Side chains at the interface of a minibinder and an ArsR family regulator

A proline near the start of a helix, flanked by an arginine and two threonines, marks the site on this target, an ArsR family transcriptional regulator from Bacillota. The binder is a helical protein of 91 residues.

Target sequence: MDPEERELVRVYRALGDQTRLAMVRLLARREEMGCGELAEALDLTRPTLSYHTRILEESRLIDVRKEGAYRFYRLRRADVGRWAPAVLGTLKGDIES

Starting binder sequence: SNALVSGLDADEAREEIERLKKKYPDYAGLADRYLELFLEAKEQGLTIEALNRKVEKAAEEFEKETGKSEQDFDVEDEFGIMVHELADKAQ

Here is the predicted structure of the unmutated complex.
Amino acid sequence: MDPEERELVRVYRALGDQTRLAMVRLLARREEMGCGELAEALDLTRPTLSYHTRILEESRLIDVRKEGAYRFYRLRRADVGRWAPAVLGTLKGDIES
Amino acid sequence: SNALVSGLDADEAREEIERLKKKYPDYAGLADRYLELFLEAKEQGLTIEALNRKVEKAAEEFEKETGKSEQDFDVEDEFGIMVHELADKAQ
């Protein structure tokens, strides 16, 4: 399998989940979100948030920054735009309008 | 998801808890409590989200009782990931 196709499959698997798609869309509207903010916005428990963010981080769609016990999440905008531009398409009108 | 804990493999959960106790020896009591909650949730037919709320409460209680907080979210994270991975296997 072509390495680029392998990356594409990984990205589609990561985004083939309603919760993870919502996470990416929220992070696209913000520069950075804390663990508590993201969990509250999506009505998730922390263990479920950790599961989904692990998948997004492993797929290189987000970065995680740790400060003691606190975690902060940021979208890797260039990677999302490269592999899954359609995810950002519904947000373009919101951002530009 | 609304996946039920009752469908998840208890022996795999026990194995993972032993792994967590070795990795985080100062948190062995919390890991044992997590296994108790998992087995109770399995018997009661609770959802994973319902189990996770009890897990969050147990972590807060452990921190209050022991003063240990350096790795409590690491233990919580790894337990949560394990439960969801078991759910993926059980699909």

All structures and effects here are computed, so each verdict reflects a modelled interface rather than an assay. Each mutant is compared with the parent sequence, meaning the best design so far, and its mutations are discarded unless stated otherwise. Residues belong to the binder unless marked as the target's. At the start, binder helix 3 lies against target T45, R46, P47 and T48, while helix 4 also reaches target S50, Y51, R54, A69 and R71.

1. Problem: What does H84V+D88W do in helix 4? Solution: It is predicted to be strongly deleterious. In the parent sequence, H84 hydrogen-bonds to target T48 and rests against target Y51, to which D88 also hydrogen-bonds. The mutant cannot be placed reliably on the target, so the loss of these polar contacts is only a likely explanation.

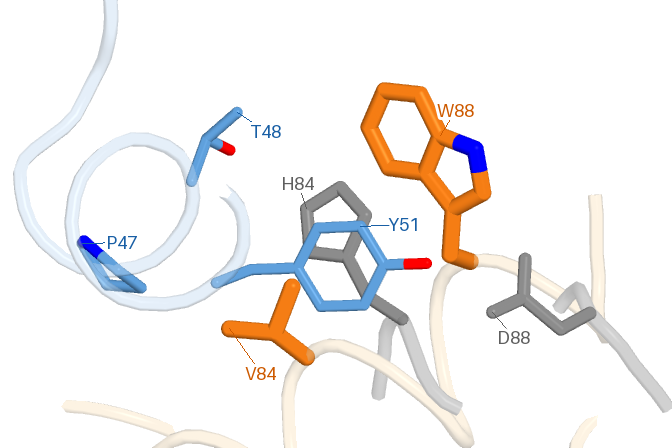
H84V+D88W near target P47, T48 and Y51, with old side chains gray, new ones orange and target residues blue. Here and below, any dashes link polar atoms that lie close in one sampled model; a bond that most other predictions lack is treated as absent in the text.

2. Problem: How does F73Q+I81E, also in helix 4, fare? Solution: Predicted affinity decreases sharply. F73 normally covers target R46 and A69, and I81 lies against target S50, Y51 and R54. The mutant has no dependable binding geometry, perhaps because two nonpolar contact surfaces turn polar at once.

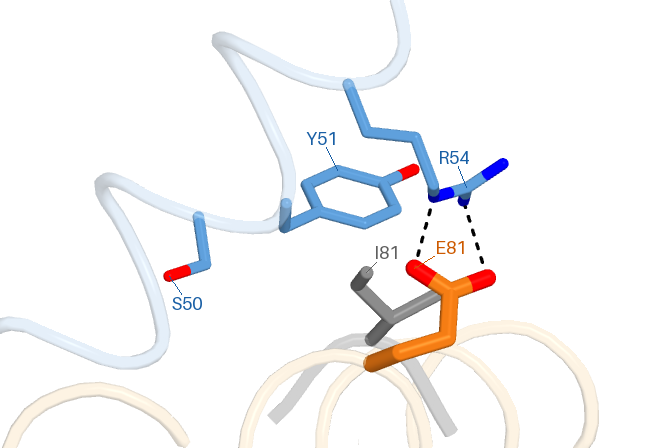
I81E beside target S50, Y51 and R54.

3. Problem: What follows from R53I+E85D, in helices 3 and 4? Solution: The pair is predicted to be neutral. I53 only grazes target T45, against which R53 rests, and E49 loses part of its hold on that threonine. D85 gains a salt bridge to target R54, which may offset these losses.

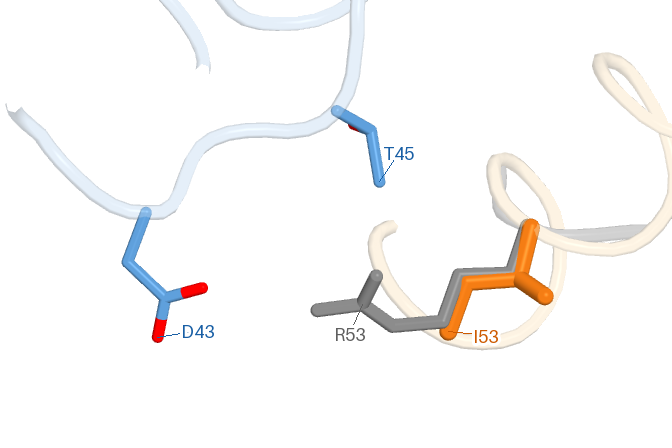
R53I near target D43 and T45.

4. Problem: What is the effect of E76L+I81S in helix 4? Solution: It is computed to be highly unfavorable. L76 stays against target R46 and P47 but cannot form the glutamate's salt bridge to the arginine. The small S81 retains target R54 while losing target S50 and Y51. Reduced packing is a plausible cause, though the mutations are not tested separately.

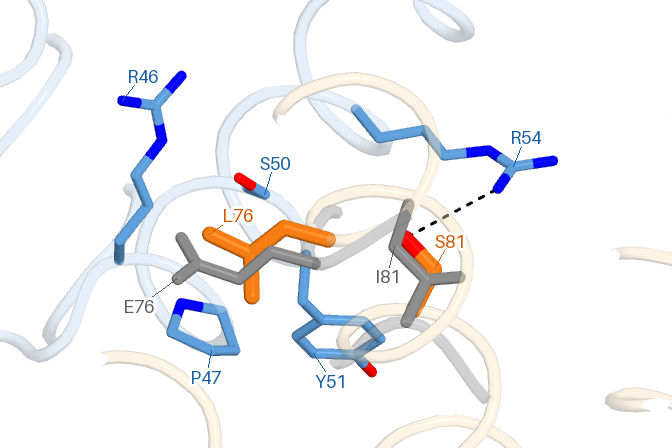
E76L+I81S with target R46, P47, S50, Y51 and R54.

5. Problem: How does the interface respond to N52I+D77T, in helices 3 and 4? Solution: The mutant is predicted to be very harmful. I52 still meets target T45 and P47 but lacks the asparagine's hydrogen bonds to target T45 and T48. T77 gives up a hydrogen bond to target S50 and a salt bridge to target R71, which also parts from D74. New salt bridges elsewhere apparently do not compensate.

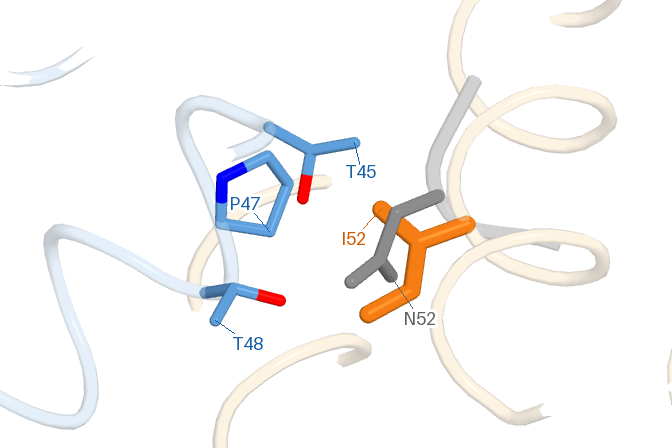
N52I beside target T45, P47 and T48.

6. Problem: What happens when V55A+D74G shortens two side chains? Solution: Predicted affinity decreases. V55 has only a marginal contact with target P47 to lose, whereas D74 supplies a salt bridge to target R71. That bridge disappears, and E49 releases target T45. Glycine also tends to destabilize helices, which may add to the cost in helix 4.

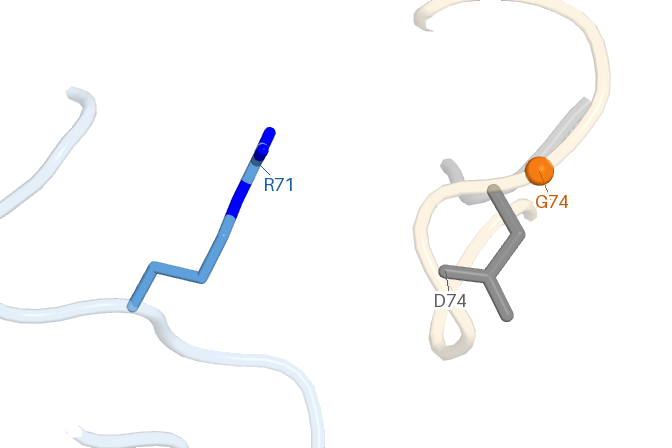
D74G near target R71.

7. Problem: What does E49K+H84Q do in helices 3 and 4? Solution: It is computed to be unfavorable. E49 hydrogen-bonds to target T45 and T48, but K49 turns to the acidic target D43. Q84 keeps the contact with target Y51 without the histidine's hydrogen bond to target T48. The new charge pairing seems a poor exchange for the threonine contacts.

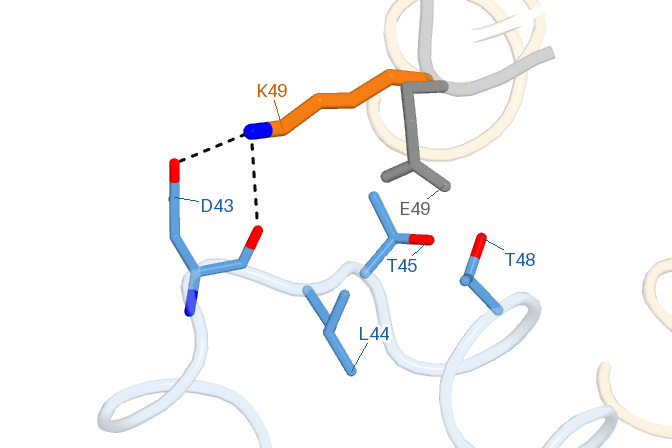
E49K with target D43, L44, T45 and T48.

8. Problem: How does E76A fare on its own? Solution: It is predicted to be strongly deleterious. Alanine scarcely reaches target P47 and loses both packing and a salt bridge with target R46. E49 and N52 also loosen their hold on target T45. Position 76 appears to need enough side chain to cover the arginine and proline.

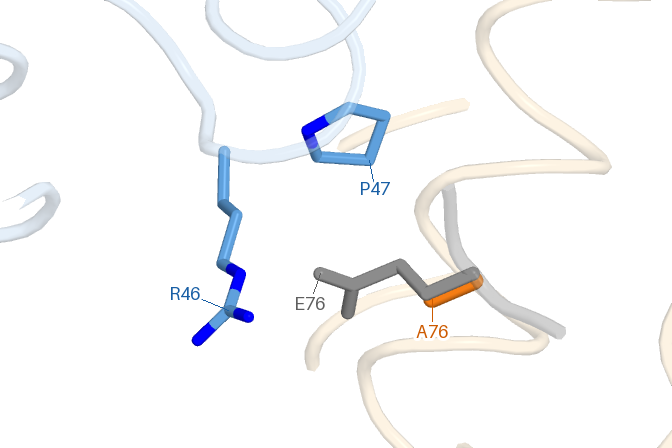
E76A beside target R46 and P47.

9. Problem: What comes of N52F in helix 3? Solution: Predicted affinity increases, and this mutant becomes the parent sequence. The asparagine's hydrogen bonds to target T45 and T48 give way to a ring lying across both threonines and target P47. Proline rings and threonine methyl groups offer nonpolar surface, which probably suits a broad aromatic side chain.

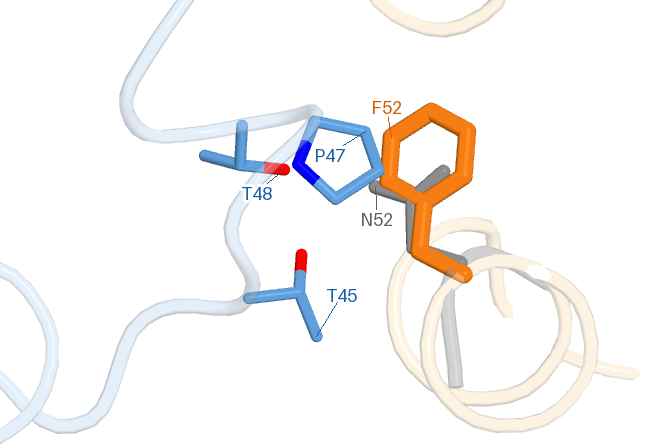
N52F with target T45, P47 and T48.

10. Problem: What does E76N+I81K do in helix 4? Solution: It is computed to be very unfavorable. The shorter N76 loses target R46 and hardly meets target P47. K81 leaves target Y51 and puts a positive charge beside target R54, while D77 switches its salt bridge from target R71 to target R54. Lost packing and repulsion may both contribute.

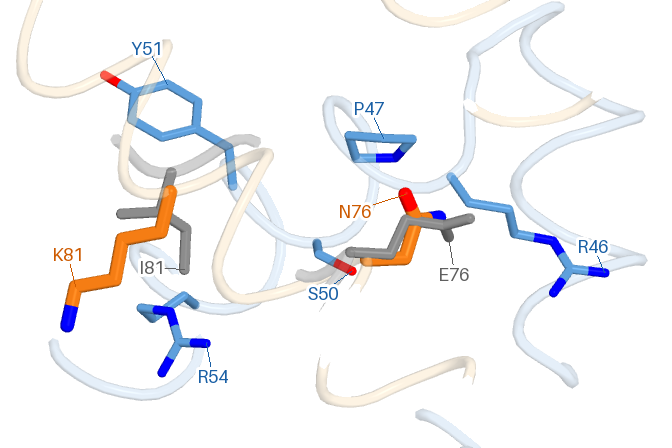
E76N+I81K near target R46, P47, S50, Y51 and R54.

11. Problem: How does F52V compare with the parent sequence? Solution: Predicted affinity decreases greatly. Valine still touches target T45 and P47 but no longer reaches target T48. E49 also loses a hydrogen bond to target T45, and E76 its salt bridge to target R46. Nonpolar character alone seems insufficient here without the ring's size and shape.

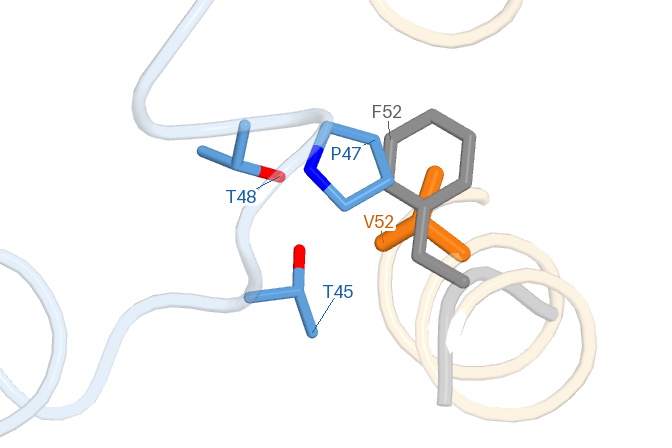
F52V beside target T45, P47 and T48.

12. Problem: What is the result of A31V+F52N? Solution: The pair is predicted to be harmful. Position 31, in helix 2, has no lasting target contact in either form. N52 recovers its hydrogen bonds to target T45 and T48, so the result agrees with mutant 9 in suggesting that aromatic packing is worth more than those bonds.

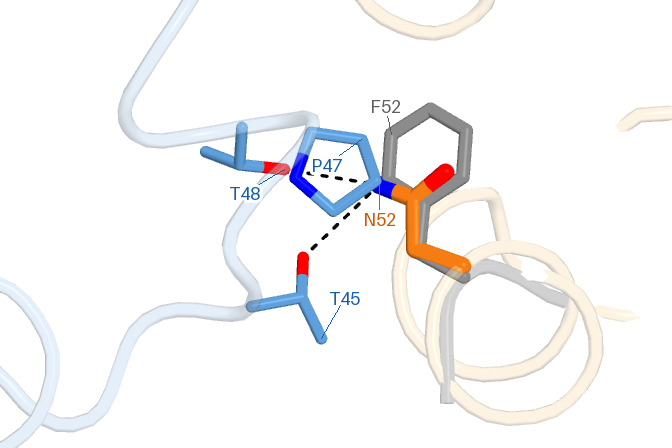
F52N with target T45, P47 and T48.

13. Problem: What does F73L change in helix 4? Solution: It is predicted to be harmless, but brings no gain. The phenylalanine rests on target R46 and A69, whereas leucine only brushes them and target R71. Close aromatic packing seems dispensable at this position.

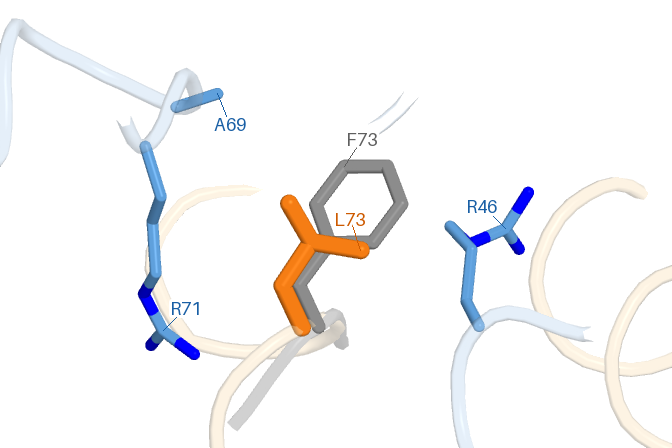
F73L near target R46, A69 and R71.

14. Problem: How does D72K+E76L in helix 4 fare? Solution: It is predicted to be beneficial, and both mutations enter the parent sequence. L76 keeps the packing against target R46 and P47, and D77 takes over the salt bridge to that arginine. Neither residue at position 72 makes a persistent target contact, though the gain cannot be assigned to one mutation. Leucine is evidently acceptable here, which casts suspicion on I81S in mutant 4, although the parent sequence differs.

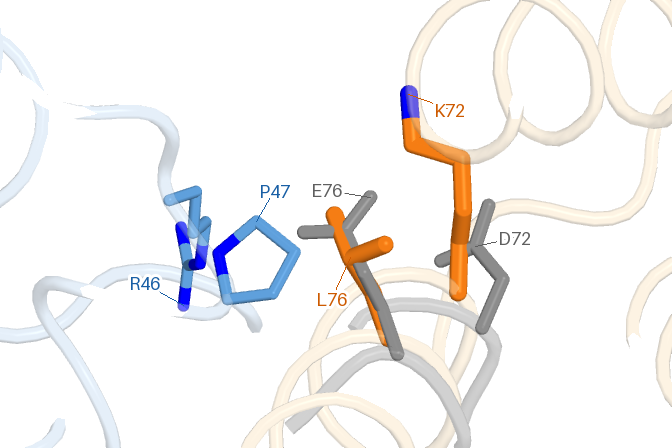
D72K+E76L with target R46 and P47.

15. Problem: What follows from F62Y in helix 3? Solution: Predicted affinity is essentially unchanged. Neither ring is in steady contact with the target, so the added hydroxyl presumably has no partner there.

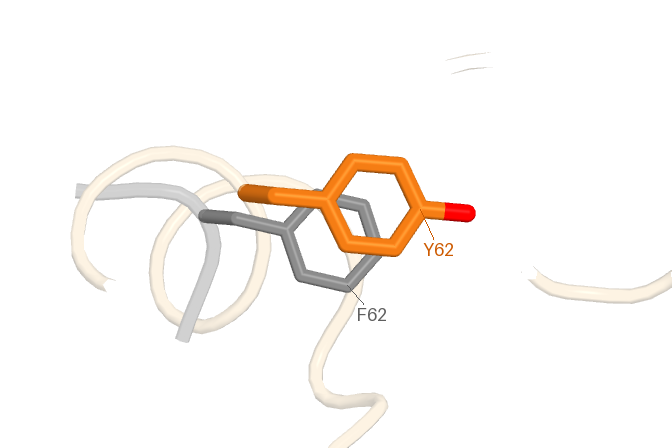
F62Y, with no target residue close enough to be drawn.

16. Problem: What does I81L, an exchange of isomers, do? Solution: It is computed to be unfavorable. Leucine keeps target Y51 and R54 but loses the isoleucine's contact with target S50. Since size and polarity hardly change, the position of the branch probably determines the fit.

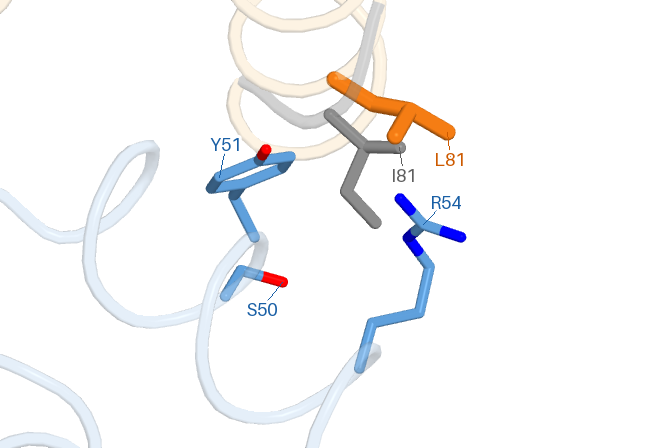
I81L beside target S50, Y51 and R54.

17. Problem: What happens when D77H+D88Q replaces two acids in helix 4? Solution: The mutant is predicted to be neutral. H77 preserves the hydrogen bond to target S50 and trades the salt bridge with target R46 for packing against target R71. Q88 still hydrogen-bonds to target Y51. Neither position seems to require a negative charge when these bonds survive.

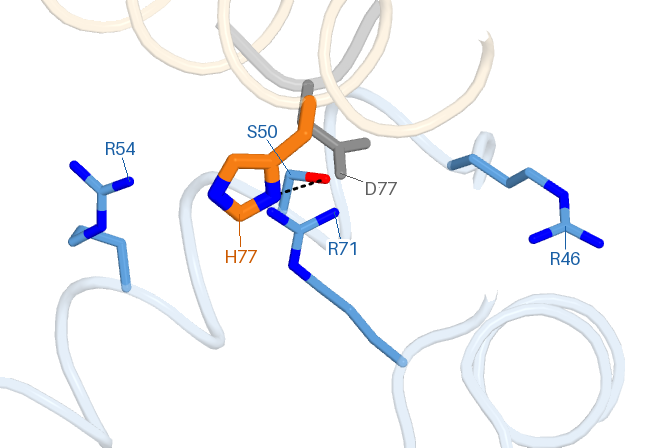
D77H among target R46, S50, R54 and R71.

18. Problem: What is the effect of G7E+L51F, in a loop and helix 3? Solution: Predicted affinity stays about the same. Neither position engages the target consistently before or after. The neighboring F52 slips off target T48 at no evident cost, so that contact alone is unlikely to explain mutant 11.

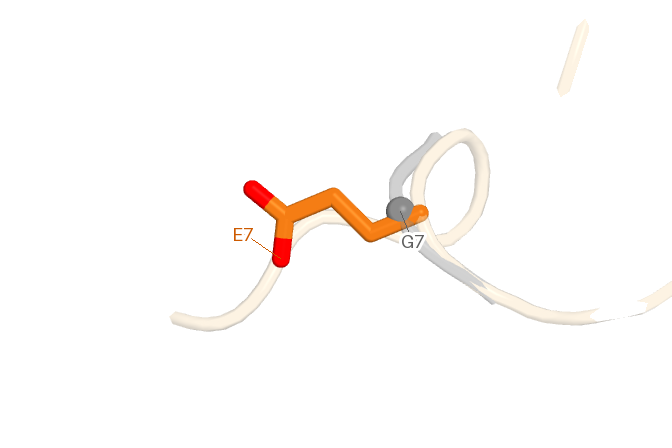
G7E, with no target residue near enough to show.

19. Problem: How does E70Q+D77R, in a loop and helix 4, fare? Solution: It is computed to be favorable, and both mutations are kept. Position 70 only skims target A69 in either form. R77 gives up the salt bridge to target R46 but hydrogen-bonds to target T53 and the backbone of target S50, and pairs with target E57. F73 adds a contact with target Y70, and D74 a salt bridge to target K66. This wider network may outweigh repulsion between R77 and target R71, although neither mutation is tested alone.

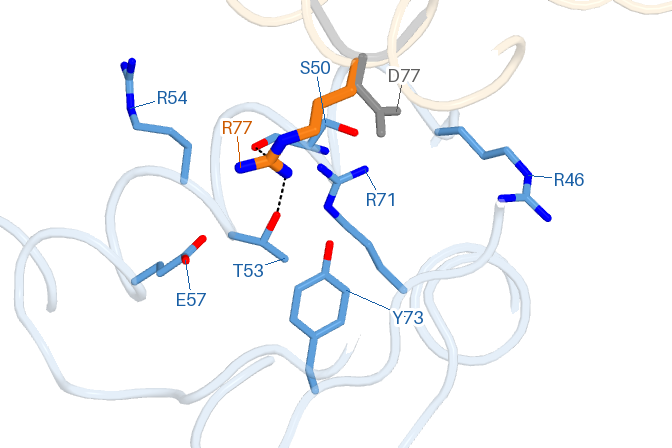
D77R among target R46, S50, T53, R54, E57, R71 and Y73.

The best design is mutant 19, which carries N52F+E70Q+D72K+E76L+D77R. Its predicted affinity is far higher than that of the starting binder, and its interface is modelled with confidence.

Final binder sequence: SNALVSGLDADEAREEIERLKKKYPDYAGLADRYLELFLEAKEQGLTIEALFRKVEKAAEEFEKETGKSQQKFDVLREFGIMVHELADKAQ

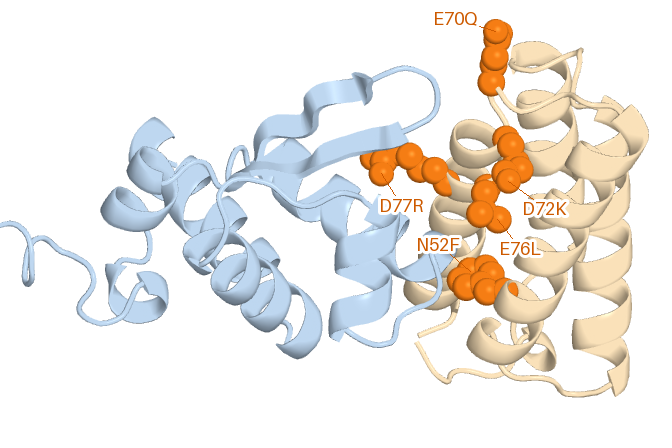
The final complex, with the target pale blue, the binder pale orange and side chains that differ from the start as orange spheres.

Against this target, the predictions favor well-fitted packing at binder positions 52, 76 and 81. Position 52 does best with an aromatic ring over target T45, P47 and T48. Position 76 calls for a side chain that covers target R46 and P47, as leucine and glutamate do, and position 81 prefers isoleucine against target Y51 and R54. Around this core, the favored design has polar partners: R77 reaching target S50, T53 and E57, D74 pairing with target K66 and R71, H84 bonding to target T48, and a hydrogen-bonding residue at 88 for target Y51. The evidence for these comes from paired mutations and is less certain. The predictions argue against valine at 52, short side chains at 76, and leucine at 81, and, more tentatively, against polar or charged residues at 81 or the removal of several hydrogen bonds to the target's threonines and serine without new packing in return.